Designing a nanobody against CheW

The target is the purine-binding chemotaxis protein CheW from a Gemmatimonadales bacterium.

Target sequence: MPTEERGVVDPLLGFADALPAASPDAGALAPMLHLLTFALDREEFAIPVTQVREVIRVNGITRVPQVPAHVRGVTNLRGRILAVVEIRTRLGLTEAVVTPASRIVVVEVRGRALGLLVDRVSQVTKVPAESVAPPPEEVVTADTDYLTGVARWDSRLIMLLDLDKVLLPNA

Starting nanobody, numbered sequentially along the chain: QVQLQESGGGLVQPGGSLRLSCAASGFTFSDANMRWYRQAPGEEREFVAFIAADVDLINYADSVKGRFTISRDNGKNTLYLQMNSLKPEDTAVYFCVADDEDGDDSWGQGTQVTVSS

Co-folded model of the target and the binder:
């Protein structure tokens, strides 16, 4: 039976199991990351809430011919055209099937608004910056340079994305 | 039928406060992402604030951060905007905006806020 290939995510799971649990006792004075977490496939990813403008339901995505594979299409956001990026394929995952739980996370990157198609939005949380470890060197490749860090927080594994690299390839 | 009715606008001096309300009916309010927009005379509608339904996500336009607070009461089907430290540039018609079940936007009629010295 052919195995489903998930790209970079499988090696990171082994590394993350060795990470120490984050400690919440550093509260008031430690630097904190304020994150929106979301699911892609079976994994949890995060971006800073400061990059998030809003979350919208998926109400049709119009395919545009001859675009890069990671661009799913465009949608109309209150009179403006919003490009919708399929980040699953950037991360080596299979293309998403849109469901009622699917969301478009509207982000601002380098002064431009873009849509991030995600399987579901999970939560907003704060994690200590010190609890975030860089990805290990044995998993850092051209396919993993989109991660800024990996954290284990409150019994959860969270992989932090660099939106500039994920959404604006070859920039 | 989706209905959104804003109230609480009025005339206020700079530095003052107002609380806007938006009464909602005709849809499942607790499932809807909600927004405030505003439109000053001769300008396009401008995003003010966003509050999600299913996660604890709130966001603001840079121009209002720290002064405005969006909130919701799902038991009363009501969206709120607390506006503090008001400035003349906050003068606008303020609109309540909801996603309907089809993903189309529904807009209220708006409530006038005027900040005048």

Every structure and binding effect described here is a computer prediction, not a measurement.

The first variant makes three replacements in the binder, D31->G in CDR1 and F50->I and D54->E in CDR2, and is strongly disfavored by the calculation. In the starting design, the D31 backbone hydrogen-bonds to target R57, F50 rests against target E54 and V55, and D54 forms a salt bridge with target R103. The variant cannot be placed reliably on CheW, and the blame cannot be pinned on one change. The starting design remains the parent.

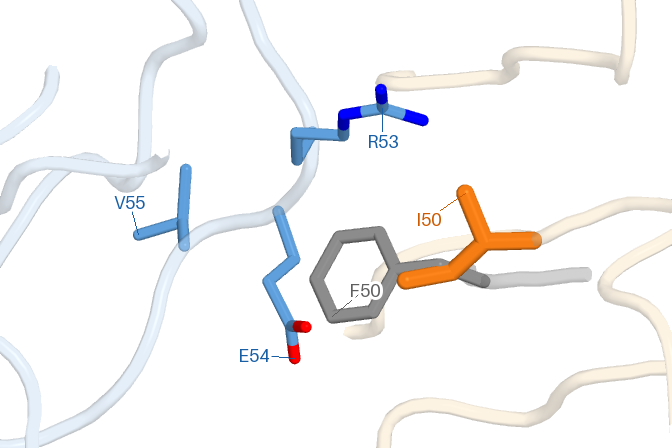
Binder F50->I beside target R53, E54 and V55, with the old side chain in gray, the new one in orange and target residues in blue. Each close-up shows one of several predicted models, with close polar atoms joined by dashes; only those that persist from model to model count as bonds in the text.

L57->D, in CDR2, brings a large predicted loss. The parent's leucine lies against target V49 and V124, while the aspartate version finds no convincing binding arrangement. A likely reason is that two valines offer a charged group nothing in return for the water it must shed.

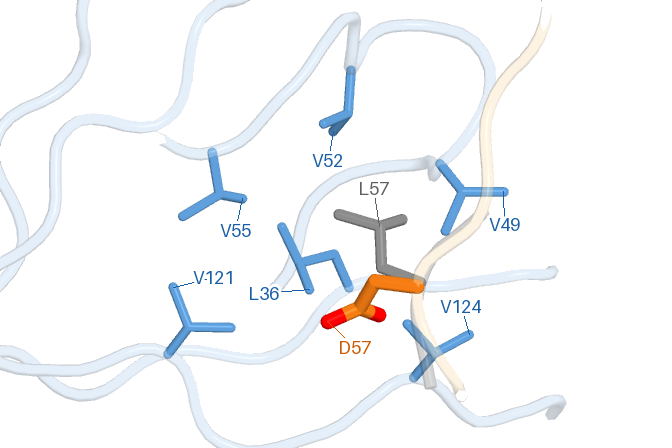
Binder L57->D, laid onto the parent's pose, with target L36, V49, V52, V55, V121 and V124.

R35->L, in CDR1, leaves predicted binding about the same, and the parent stays. The arginine forms a salt bridge with target E54 and a hydrogen bond to the backbone of target V55, but it also presses against the positively charged target R78. Leucine keeps only the packing with R78, so relief from repulsion may offset the lost polar bonds.

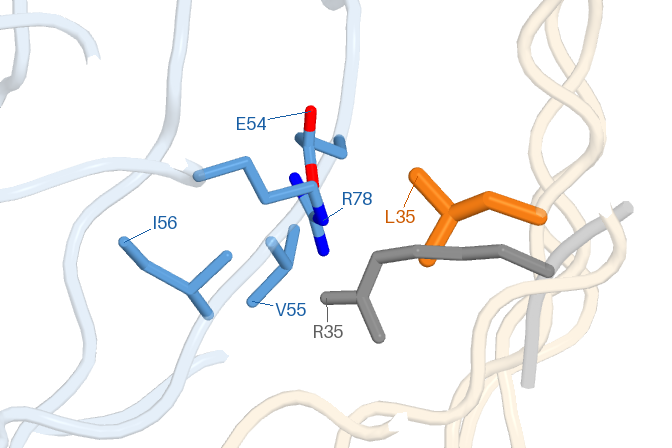
Binder R35->L with target E54, V55, I56 and R78.

Combining R35->L with F50->I and D54->I makes the nanobody far less likely to bind, by the model. The original residues reach target E54, V55, R78 and R103, but the variant has no dependable pose to compare. Since R35->L is tolerated alone, suspicion falls on the CDR2 changes, though neither is isolated.

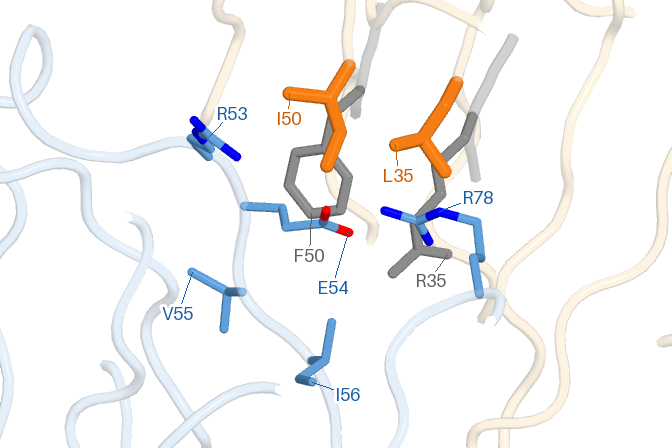
Binder R35->L and F50->I with target R53, E54, V55, I56 and R78.

N33->D, in CDR1, is predicted to boost binding, and this variant becomes the parent. The asparagine's hydrogen bond to the backbone of target V55 gives way to a glancing contact, while binder N59 gains packing against target R53. These contacts do not clearly explain the gain, although a negative charge may suit a position near target R57.

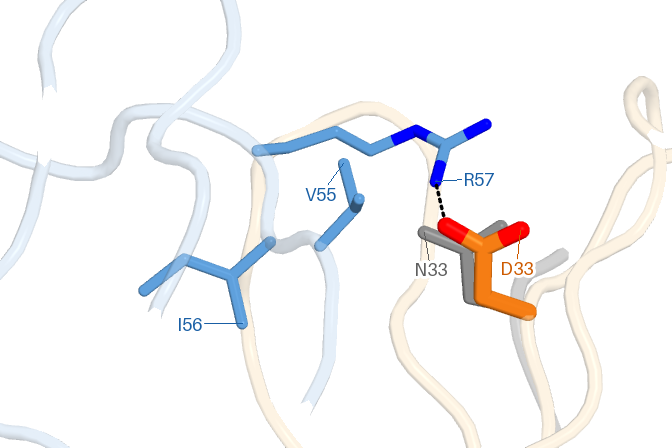
Binder N33->D with target V55, I56 and R57.

With F50->W, predicted binding falls sharply. Phenylalanine sits against the target strand at E54 and V55, and with tryptophan the model no longer settles on a complex. Both side chains are aromatic, so the larger ring may simply not fit.

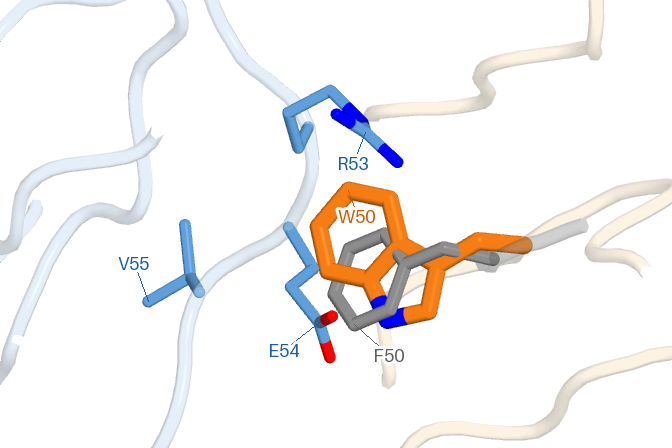
Binder F50->W with target R53, E54 and V55.

F50->R is strongly disfavored as well. Arginine could in principle pair with target E54, yet no trustworthy pose emerges. The site seems to prefer a flat, nonpolar ring of the right size to a complementary charge.

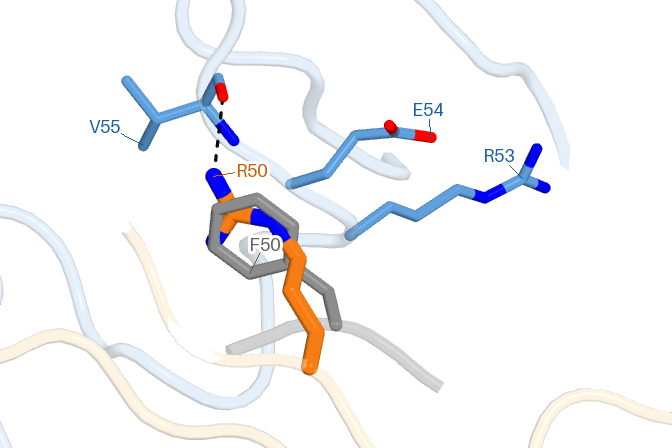
Binder F50->R with target R53, E54 and V55.

Three CDR3 replacements together, D99->E, D102->N and D105->Q, are predicted to diminish binding. In the parent, D99 and D105 both form salt bridges with target R78. Now E99 lies against target I56 and hydrogen-bonds to the backbone of target R57, Q105 keeps only its packing with R78, and position 102 stays at the fringe. Binder D104 also loses its hydrogen bond to target N59. New links from binder Y37 to target R78 and from binder D54 to target R103 do not compensate. Losing both charge pairs with R78 is a plausible cause, but the replacements are not separated here.

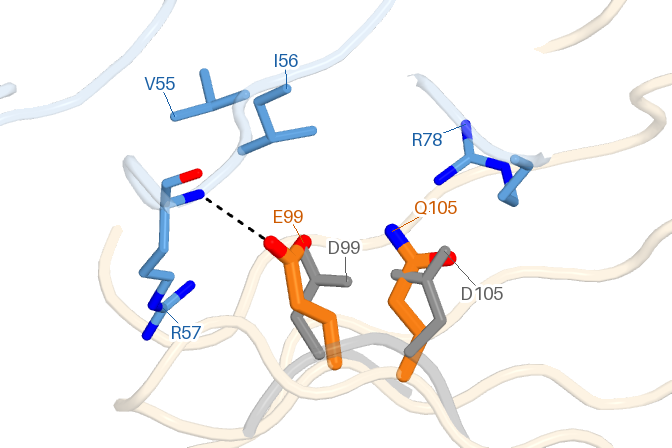
Binder D99->E and D105->Q with target V55, I56, R57 and R78.

V55->A, in the binder's CDR2, gives a predicted loss. Valine leans on target V121 and Q123, whereas alanine makes no lasting contact, probably because it is too short. Binder F47 picks up packing against target E54, but the parent still comes out ahead.

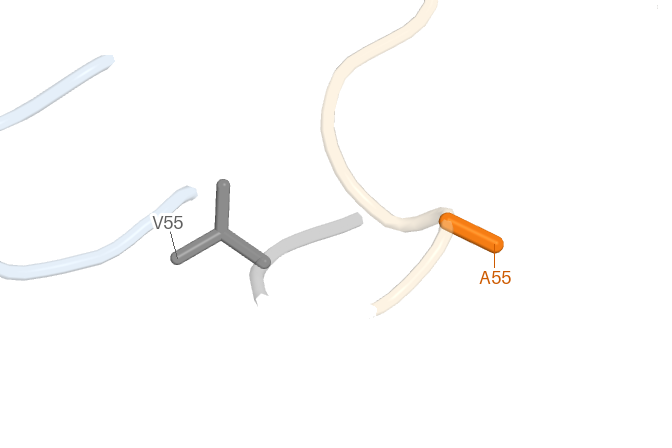
Binder V55->A, with the parent laid onto the variant's pose.

D99->E on its own is favored by the calculation and is carried forward. Glutamate keeps the salt bridge that aspartate makes with target R78, and adds packing against target I56 and R57 and a hydrogen bond to the R57 backbone. One extra methylene apparently lets it reach the strand without giving up the charge pair. This suggests that the earlier CDR3 variant suffers from D102->N, D105->Q or both.

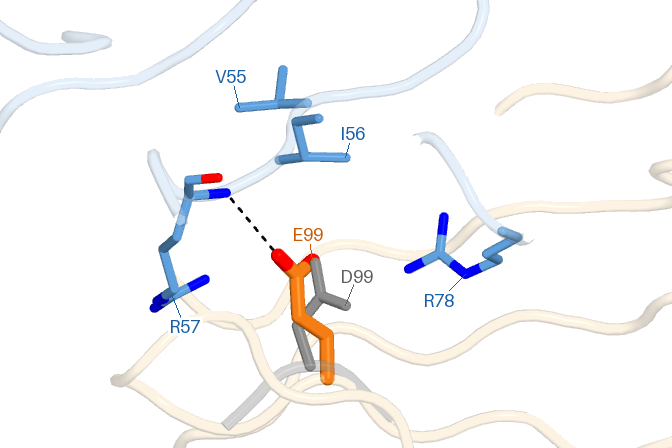
Binder D99->E with target V55, I56, R57 and R78.

A32->S, in CDR1, makes no appreciable difference to the prediction and is not kept. Neither residue has a steady contact with CheW. Two of the parent's salt bridges disappear, binder D33 with target R57 and binder E99 with target R78, which suggests that neither is essential.

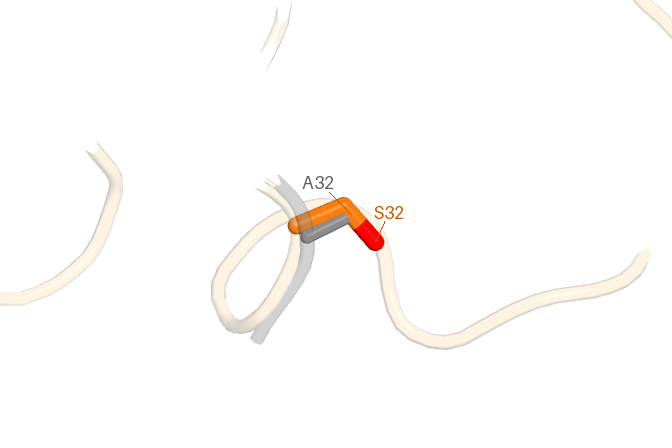
Binder A32->S in close-up.

The calculation disfavors L57->F. In the parent, leucine contacts target V49, V52 and V124, and phenylalanine touches these plus target R53. The contacts alone do not account for the loss. Perhaps the rigid ring fits this hydrophobic patch less comfortably than a branched chain.

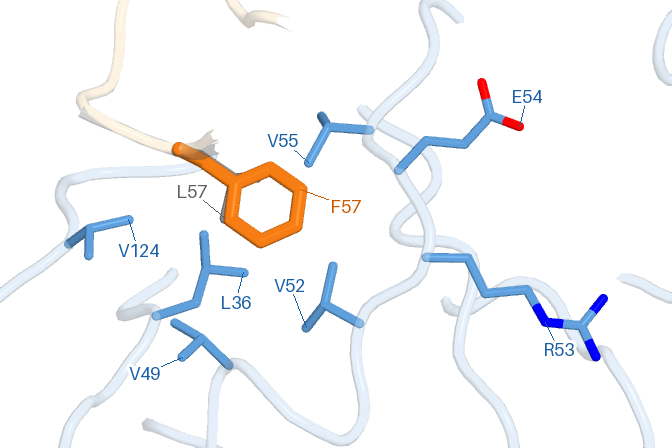
Binder L57->F with target L36, V49, V52, R53, E54, V55 and V124.

A variant with the binder replacements A32->S, V55->I and D104->N yields a predicted gain and becomes the parent. S32 still has no steady partner. Where valine sits against target V121 and Q123, isoleucine lightly brushes a wider stretch, target L36 and V121 through V124. N104 in CDR3 keeps the hydrogen bond to target N59 while shedding a charge, and the salt bridges from binder D33 and E99 disappear again. Because A32->S is neutral alone, the other two replacements are the likelier contributors, but neither can be credited individually.

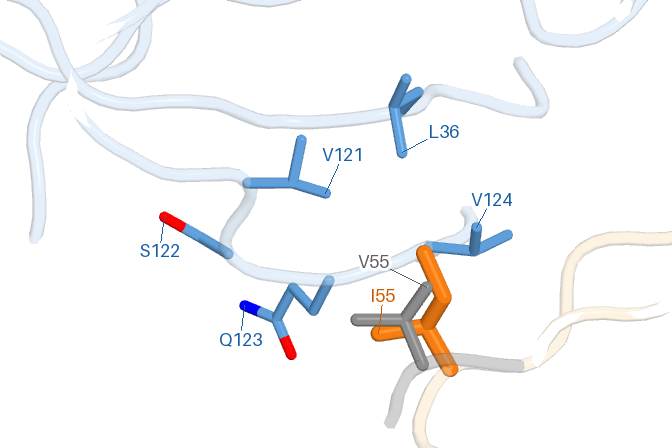
Binder V55->I with target L36, V121, S122, Q123 and V124.

Predicted binding is essentially unchanged by D102->Q, so the parent is retained. This CDR3 aspartate only grazes target V58 and N59, and glutamine adds an equally faint touch on target R57. The position appears too peripheral for the change to matter.

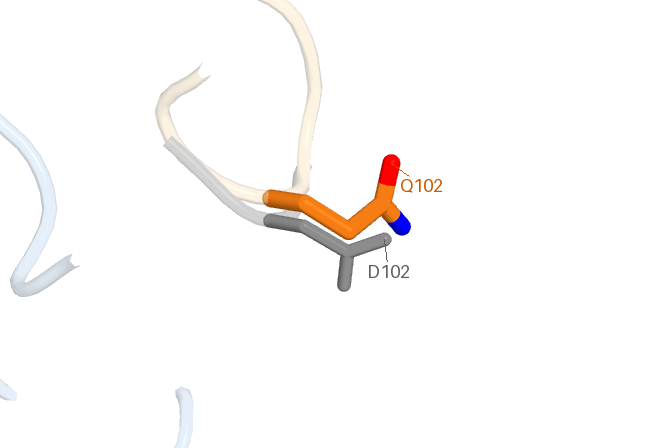
Binder D102->Q in close-up.

Together, F50->K, I55->E and N59->I in the binder's CDR2 are predicted to diminish binding greatly. In the parent, F50 covers target E54 and V55, I55 skims the strand around target V121, and N59 hydrogen-bonds to the backbone of target V52 while lying against target R53. The variant yields no credible complex. It puts charges at two nonpolar positions and removes a hydrogen-bonding side chain, and any of these changes could be responsible.

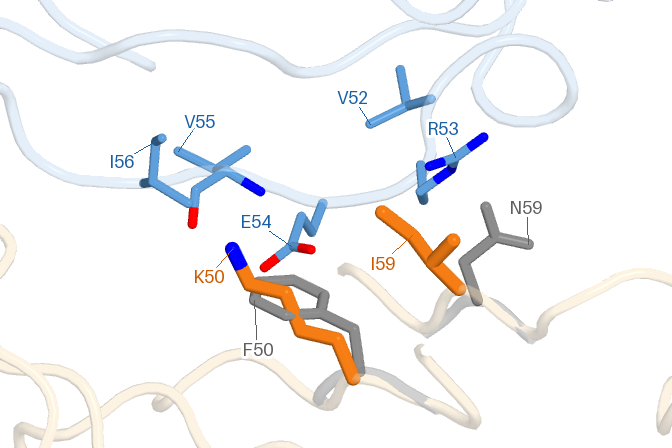
Binder N59->I and F50->K, laid onto the parent's pose, with target V52, R53, E54, V55 and I56.

The best design overall carries A32->S, N33->D, V55->I, D99->E and D104->N. By the model, it is far more likely to bind than the starting nanobody, and its interface is predicted with moderate confidence.

Final sequence: QVQLQESGGGLVQPGGSLRLSCAASGFTFSDSDMRWYRQAPGEEREFVAFIAADIDLINYADSVKGRFTISRDNGKNTLYLQMNSLKPEDTAVYFCVAEDEDGNDSWGQGTQVTVSS

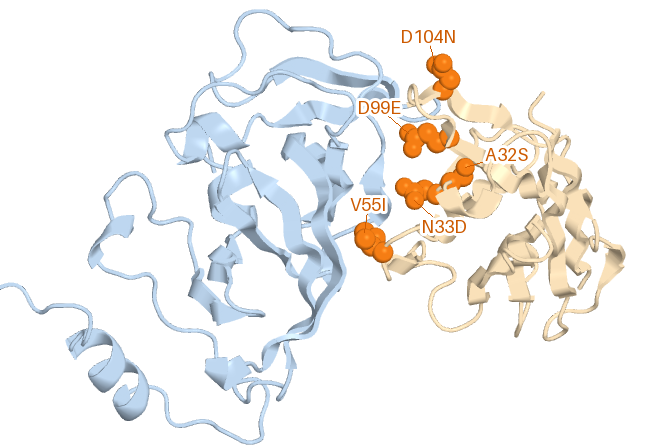
The final complex, with CheW in pale blue, the nanobody in pale orange and the side chains that differ from the start as orange spheres.

The predictions favor a binder that follows the target segment from V52 to N59 and hydrogen-bonds to its backbone, here through binder N59, R35 and E99, although leucine is tolerated at 35. They also favor closely fitted nonpolar side chains in CDR2: phenylalanine at 50 against target E54 and V55, leucine at 57 against target V49 and V124, and valine or isoleucine at 55. Near target R57 and R78, the model prefers aspartate at binder position 33 and the longer glutamate at 99. The best design also keeps binder D105 paired with target R78, framework residues Y37 and W107 packed against that arginine, and a hydrogen-bonding residue at 104 for target N59.

The calculations argue against a bulkier or charged residue at binder position 50, an acid or an aromatic ring at 57, shortening 55 to alanine, and neutralizing 102 and 105 together. Binder positions 32 and 102, which make little or no contact, each accept a modest replacement with little predicted effect.